Engineer: The target is a peptidase from Actinomycetota, with this sequence: MTLRITAAHVEAILEQSRAEYPDECCGVILGPEGSDSAQVLKPMINAAHSPTFYEFDSKDLLALYREVDDNSQEIVVVYHSHTETEAYPSRTDISYASEPGAHYVLVSTRKEIAPENEFRSYRIIDGVVTEEDVEIVTRIGD

The starting design is a minibinder of 64 residues: NWKEELIEYVERYLEENPGYNAEDFEDVFEEEIREIARRNGVSLSRVFRVLRKLLRYLRLIRRR

A model of the two together, with the target as the first chain:
Amino acid sequence: MTLRITAAHVEAILEQSRAEYPDECCGVILGPEGSDSAQVLKPMINAAHSPTFYEFDSKDLLALYREVDDNSQEIVVVYHSHTETEAYPSRTDISYASEPGAHYVLVSTRKEIAPENEFRSYRIIDGVVTEEDVEIVTRIGD
Amino acid sequence: NWKEELIEYVERYLEENPGYNAEDFEDVFEEEIREIARRNGVSLSRVFRVLRKLLRYLRLIRRR
């Protein structure tokens, strides 16, 4: 399985993770329902304001639900950052993976992390974690 | 718009009940689901399906 994502979105997520350090950052990428096409980056506020945990605010999730419903979209990517550990989902991250069709992206801002380990993508289906390749593309939907 | 009626009710409930985690959502929302369905001529099952999806989104924020 492969995540196809634009370089612009990868850089935006990495910039967000660095700007919010030492707190974890989070957000989603939306796309047309059924497309698996990561088109609309939605950075979101980590309501936990924590270096070890992320949480979406309920008002922000209601707004997200409205946008998804109004535009016939779905959540294609769910992302968050880890500040001191590798880019791999924690047991808690796995338990909260309620969107089995989504790509779960982890970014690590750990000091001296190798670039190839900085941004990784996973599928989380029934608690089973499978890492997937990340294909950087110029744009989505071509 | 019956979906917006449901969303507004859920939003108000969350504001009045900080920390609500949807554990008892079927009991909590049953009367409103029936009233929304009745007022708008929409099936109970359809209103319930939308409620479940909405609450699934909200559980992301309330769980680690």

Analyst: All structures and binding changes here are computed rather than measured, reflecting how a prediction model rates each variant's interface.

Engineer: What does E11D/R56N do to the binder?

Analyst: It gives a predicted loss. In helix 1, binder E11 forms a salt bridge with target R66; the shorter aspartate pairs with target K59 instead, still touching L62. In helix 3, the neutral N56 loses the arginine's salt bridge to target E99. Either change could be costly, and the starting sequence remains the working design.

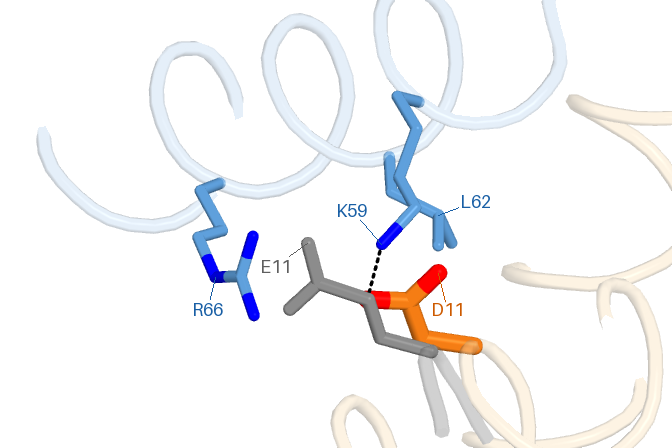
E11D beside target K59, L62 and R66, with the old side chain gray, the new one orange and target residues blue. Each close-up shows one of several predicted models, with close polar atoms joined by dashes; only those that persist from model to model count as bonds in the text.

Engineer: What about L54W/I61W, both in helix 3?

Analyst: That variant is computed to be strongly unfavorable. Binder L54 rests against target L62 and Y65, and I61 against target E55, F56, S58 and L61. With two tryptophans, the model cannot place the binder reliably. Excess bulk is a plausible cause, though neither swap can be blamed separately.

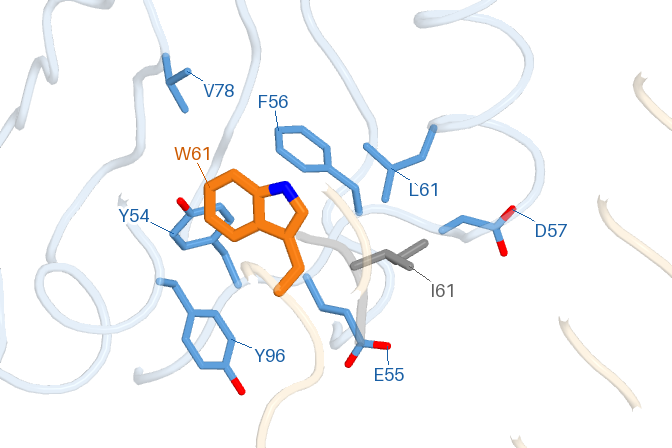
I61W with nearby target residues, including E55, F56 and L61.

Engineer: And L54I/I61R, at the same positions?

Analyst: This is a predicted gain, and it becomes the working design. Binder I54 keeps the contact with target Y65, while R61 makes a backbone-to-backbone hydrogen bond with target F56. Next door, binder R62 now meets target F53 and hydrogen-bonds to Y54, and binder E15 reaches target K59. The end of helix 3 may be better seated along the target loop, but the swaps share the credit.

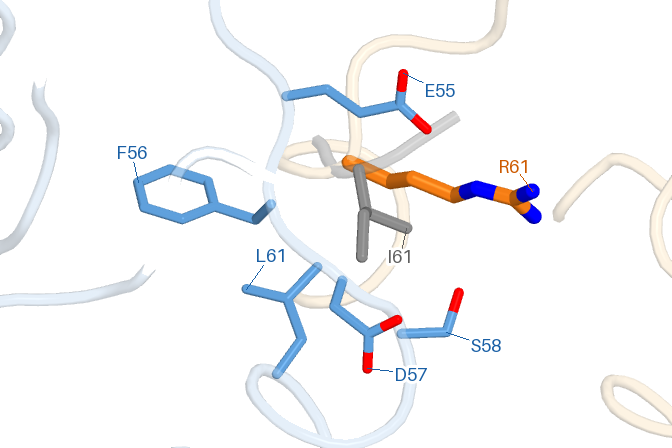
I61R beside target E55, F56, D57, S58 and L61.

Engineer: How does E8S/Y57S/R59E compare with that?

Analyst: It is far inferior by the score, and the binder sits differently. Binder Y57 lies against a largely nonpolar patch of target L64, Y65, V68 and I75, where serine holds no lasting contact. R59E gives up a glancing touch on target S98, and binder position 8 has no steady partner either way. Uncovering the patch seems the likeliest cost.

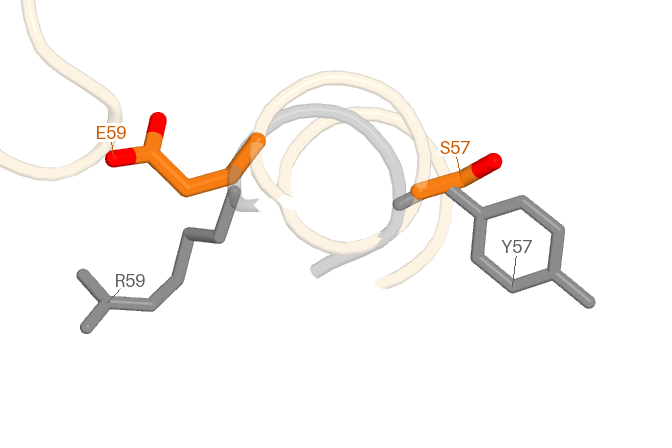
Y57S and R59E, with the old binder superimposed on the new pose.

Engineer: What happens with K3E/E11I/R63E?

Analyst: The model finds it much less likely to bind, and settles on no trustworthy arrangement. Binder K3 pairs with target D69, so glutamate there would bring like charges together. E11I removes the charge that pairs with target R66. Binder R63 bonds to target Y96 through a backbone hydrogen bond, making its swap harder to interpret.

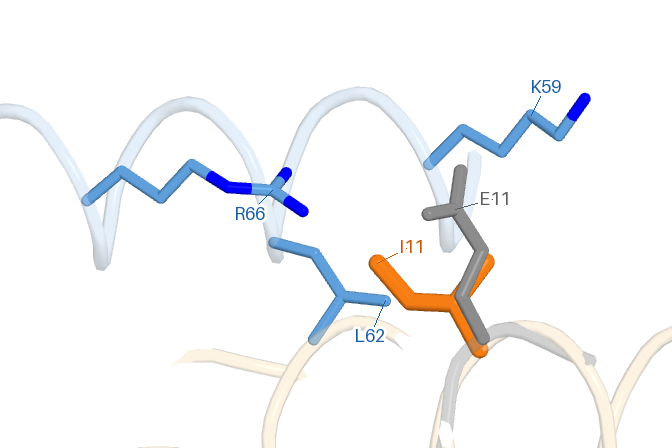
E11I overlaid on the earlier pose, near target K59, L62 and R66.

Engineer: How does E15S/K53W fare?

Analyst: It brings a large predicted loss. Serine cannot keep binder E15's salt bridge with target K59, and tryptophan puts a rigid ring where the flexible binder K53 leans on target Y65. The variant's placement is too uncertain to show which matters.

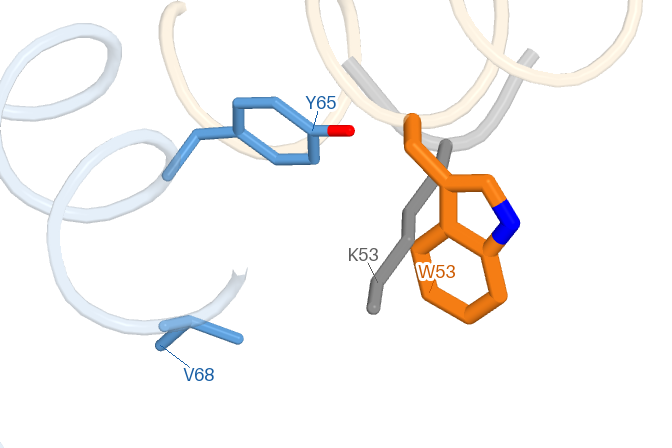
K53W overlaid on the earlier pose, near target Y65 and V68.

Engineer: And K3T/Y57M/L60H?

Analyst: This is computed to be very unfavorable, with no dependable docking. Binder K3's charge opposite target D69 goes, as does the Y57 ring beside target Y65. A more polar histidine also replaces binder L60, which nestles against target F56 and L61. Any of these could contribute.

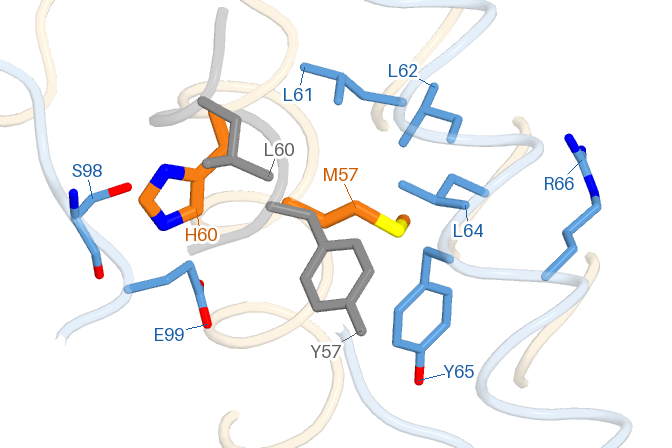
Y57M and L60H overlaid on the earlier pose, with target residues including L61, L64, Y65 and E99.

Engineer: What comes of I54V/R64L?

Analyst: It is inferior by the score. Binder V54 still touches target Y65, but the terminal L64 leaves target F53, where arginine rested, and only grazes Y96. The backbone bond from binder R61 to target F56 also disappears, suggesting a looser hold on the target loop.

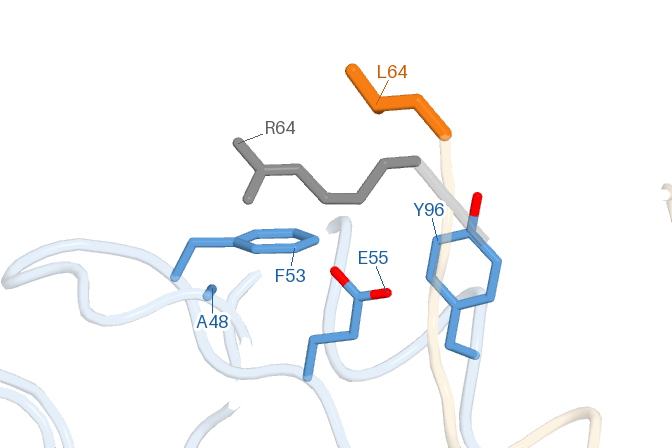
R64L among target A48, F53, E55 and Y96.

Engineer: What about I54Y/R61N?

Analyst: The predicted loss is large, and the binder has no reliable position. Tyrosine may be too big for binder I54's place against target Y65, which would fit the earlier tryptophan result. However, both variants also changed binder position 61, beside target F56, so bulk remains an inference.

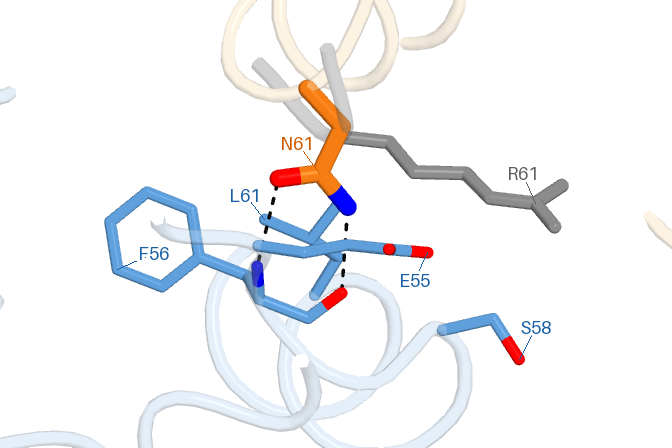
R61N beside target E55, F56, S58 and L61.

Engineer: How does K3G/R56W turn out?

Analyst: By the model, it is far less likely to bind, and no convincing complex emerges. The swaps remove the charges linking binder K3 to target D69 and binder R56 to target E99. Glycine may also destabilize the start of helix 1.

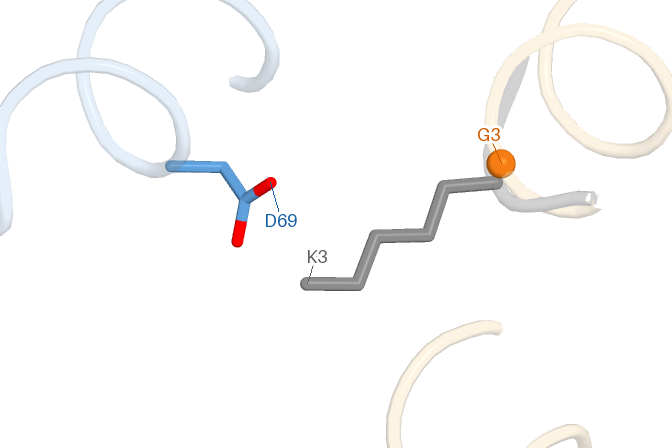
K3G overlaid on the earlier pose, opposite target D69.

Engineer: And E4Q/R56W?

Analyst: That is far inferior by the score. Binder Q4 hydrogen-bonds to target R66, while W56 lies against target S98 and hydrogen-bonds to its backbone and to E99. Both positions previously made salt bridges, to target R66 and E99 respectively, so neutral contacts appear to be a poor substitute at one or both.

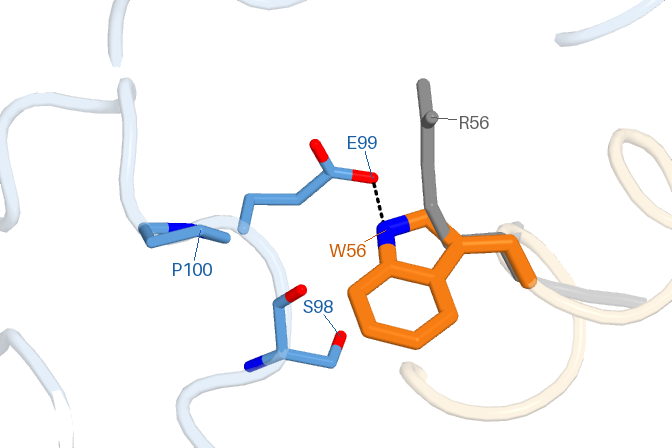
R56W beside target S98, E99 and P100.

Engineer: What does G19N/Y57I do?

Analyst: It is computed to be favorable, and both swaps enter the working design. Binder I57 keeps the tyrosine's contacts with target Y65 and V68, and meets L61 in place of L64 and I75. Binder K53 slips off target Y65. A compact hydrophobic residue seems sufficient for this patch. Binder loop position 19 has no lasting target contact before or after, but could contribute indirectly.

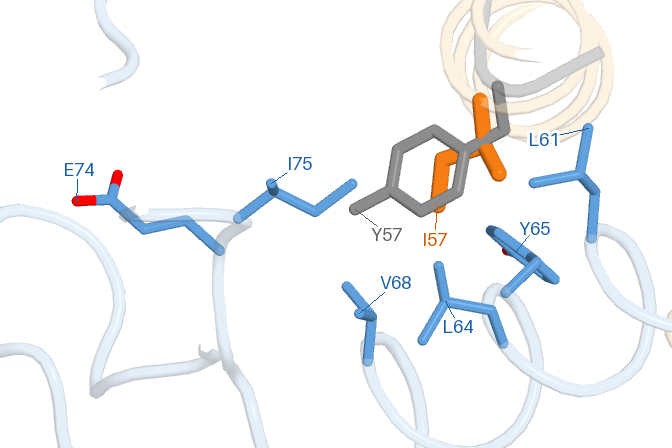
Y57I among target residues including L61, Y65, V68 and I75.

Engineer: What about E15D alone?

Analyst: The score is essentially unchanged, so the working design keeps E15. Aspartate loses some packing against target K59 but preserves the salt bridge, suggesting that charge matters more than length here.

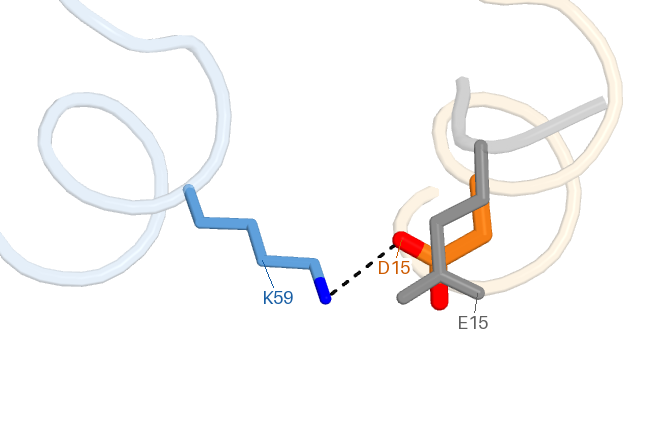
E15D opposite target K59.

Engineer: How does I7V/R39K/L55I compare?

Analyst: It is superior by the score and is carried forward. Binder V7 stays on target Y65 but no longer reaches R66, while binder positions 39 and 55 make no steady target contact in either form. Binder V10 gains target L62 as binder L58 loses it, and binder R59 settles against target S98. This repacking does not clearly explain the gain.

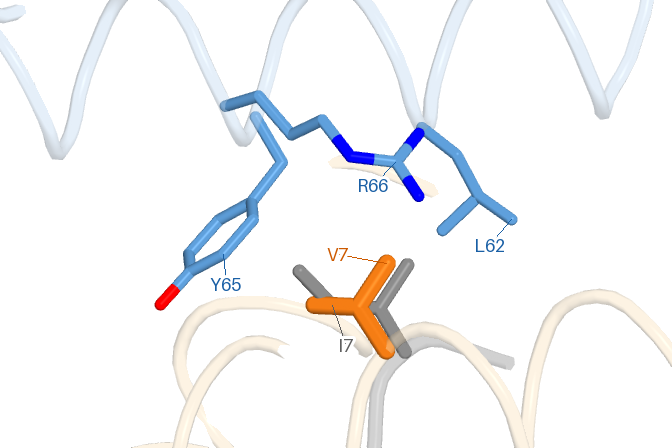
I7V beside target L62, Y65 and R66.

Engineer: And L14V, in helix 1?

Analyst: The model rates it more likely to bind, so it joins the working design. Leucine touched target S58 and L62; valine touches only S58. Binder L58 regains target L62, and binder R61 adds a hydrogen bond to target S58. This swap earns the credit alone, perhaps because a smaller side chain lets helix 3 sit closer.

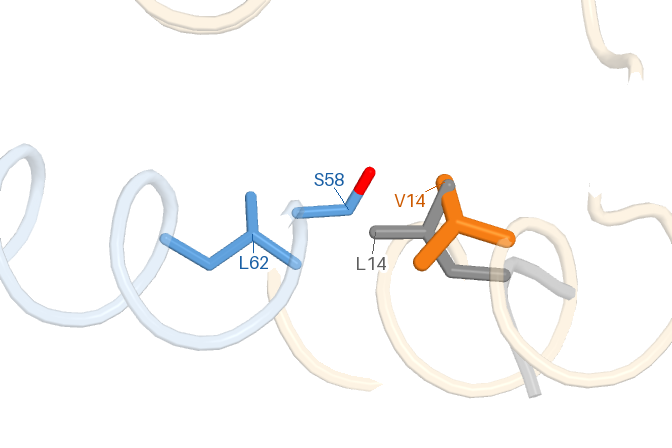
L14V beside target S58 and L62.

Engineer: What happens with Y20T/R63I, both in loops?

Analyst: A large predicted loss follows. Binder Y20 touches and hydrogen-bonds to target S58, contacts that the shorter threonine loses, whereas I63 preserves the backbone hydrogen bond with target Y96. Binder L58 gains target S58, but binder I57 leaves target I75, and binder R61 loses its salt bridge to target E55 and backbone bond to F56. The tyrosine may brace this region, though its effect is not isolated.

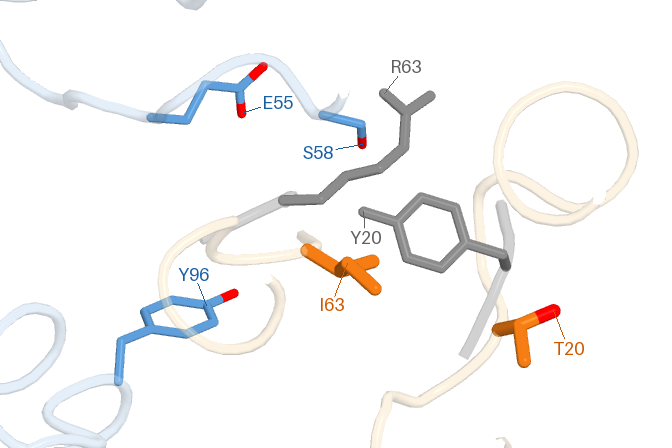
R63I and Y20T with target E55, S58 and Y96.

Engineer: How about K53L/R59K?

Analyst: It comes out about level and is not kept. Binder L53 contacts target Y65, V68 and D69, where lysine only skimmed E33 and Y65, and nearby packing increases. However, binder K59 has less contact with target S98 than arginine did, and binder R61 loses its bond to target S58. The effects may cancel.

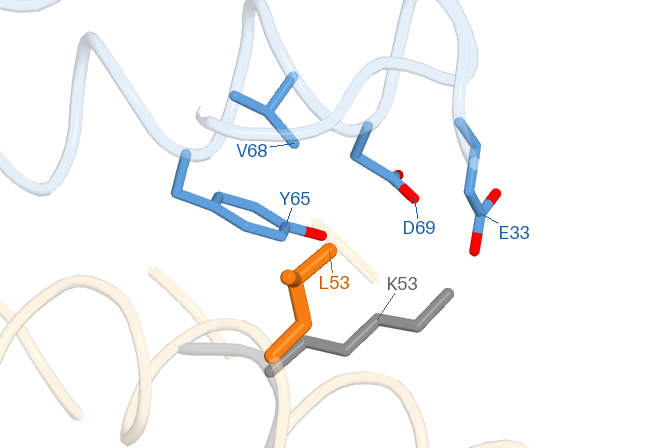
K53L among target E33, Y65, V68 and D69.

Engineer: What does K3Y/R62V do?

Analyst: It is computed to be highly unfavorable, leaving the binder's placement unresolved. Binder R62 lies against target F53, Y54 and Y96, bonds to the Y54 backbone and pairs with D93. Valine has neither that reach nor that charge. K3Y also removes the charge facing target D69, so the cause may be shared.

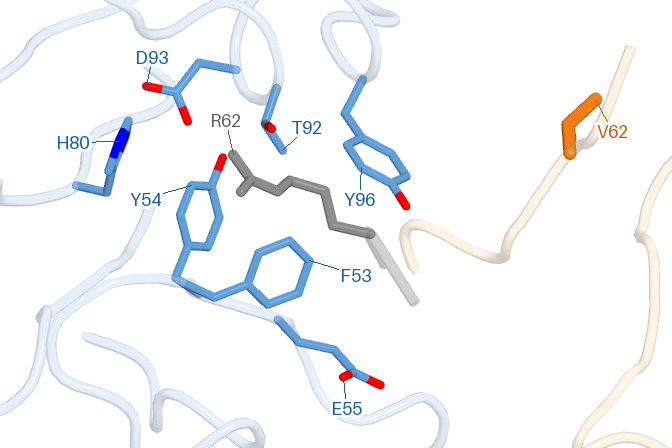
R62V overlaid on the earlier pose, with target residues including F53, Y54, D93 and Y96.

Engineer: And V7A/R59K?

Analyst: There is no appreciable predicted change, and the working design stands. Binder A7 only brushes target Y65 and R66, where valine sat against Y65, and binder K59 again makes scant contact with target S98. Neither original contact appears essential.

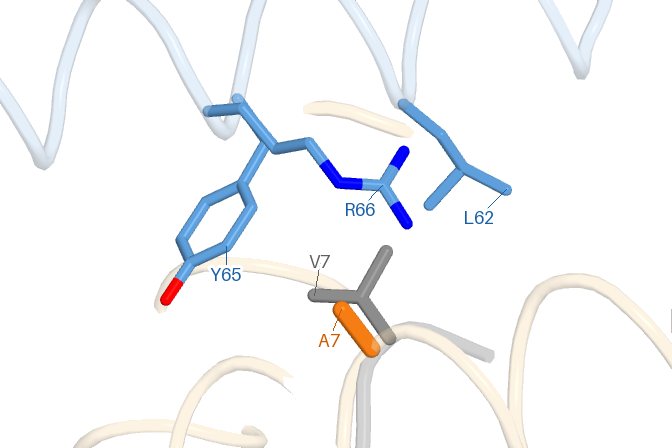
V7A beside target L62, Y65 and R66.

Engineer: Which design is best overall?

Analyst: The working design reached with L14V, which is far superior to the start by the score and has a confidently predicted interface. It carries I7V/L14V/G19N/R39K/L54I/L55I/Y57I/I61R.

Its sequence is: NWKEELVEYVERYVEENPNYNAEDFEDVFEEEIREIARKNGVSLSRVFRVLRKIIRILRLRRRR

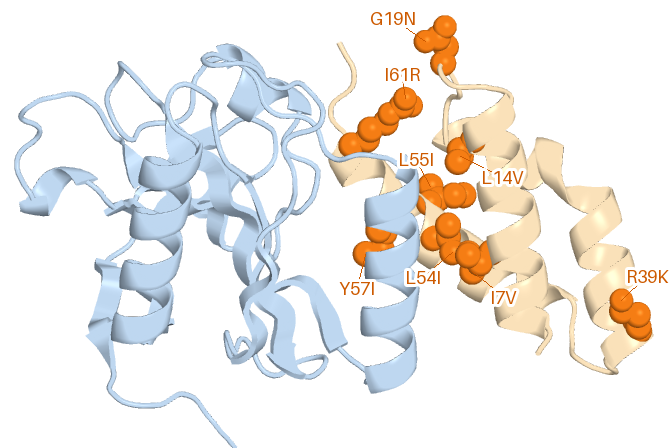
The final complex, with the target pale blue, the binder pale orange and side chains that differ from the start as orange spheres.

Engineer: So what does this target want from a binder?

Analyst: The predictions favor modestly sized aliphatic side chains over target L61, L62 and Y65, supplied by binder V7, V10, I54, I57, L58 and L60, with valine preferred to leucine at nearby position 14. Around them, they favor complementary charges: binder K3 for target D69, binder E4 and E11 for target R66, either acid at position 15 for target K59, and binder R56 for target E99.

They also favor an arginine-rich tail. Binder R61 engages target E55, F56 and S58, with binder Y20 also bonding to S58, and binder R62 spans the target's aromatic residues and D93. Binder positions 7, 53 and 59 tolerate some change.

Most swaps came in groups, so individual warnings are tentative, but the predictions argue against large aromatics at binder position 54, a small polar residue at 57, shortening Y20 or R62, and neutralizing or reversing the paired charges.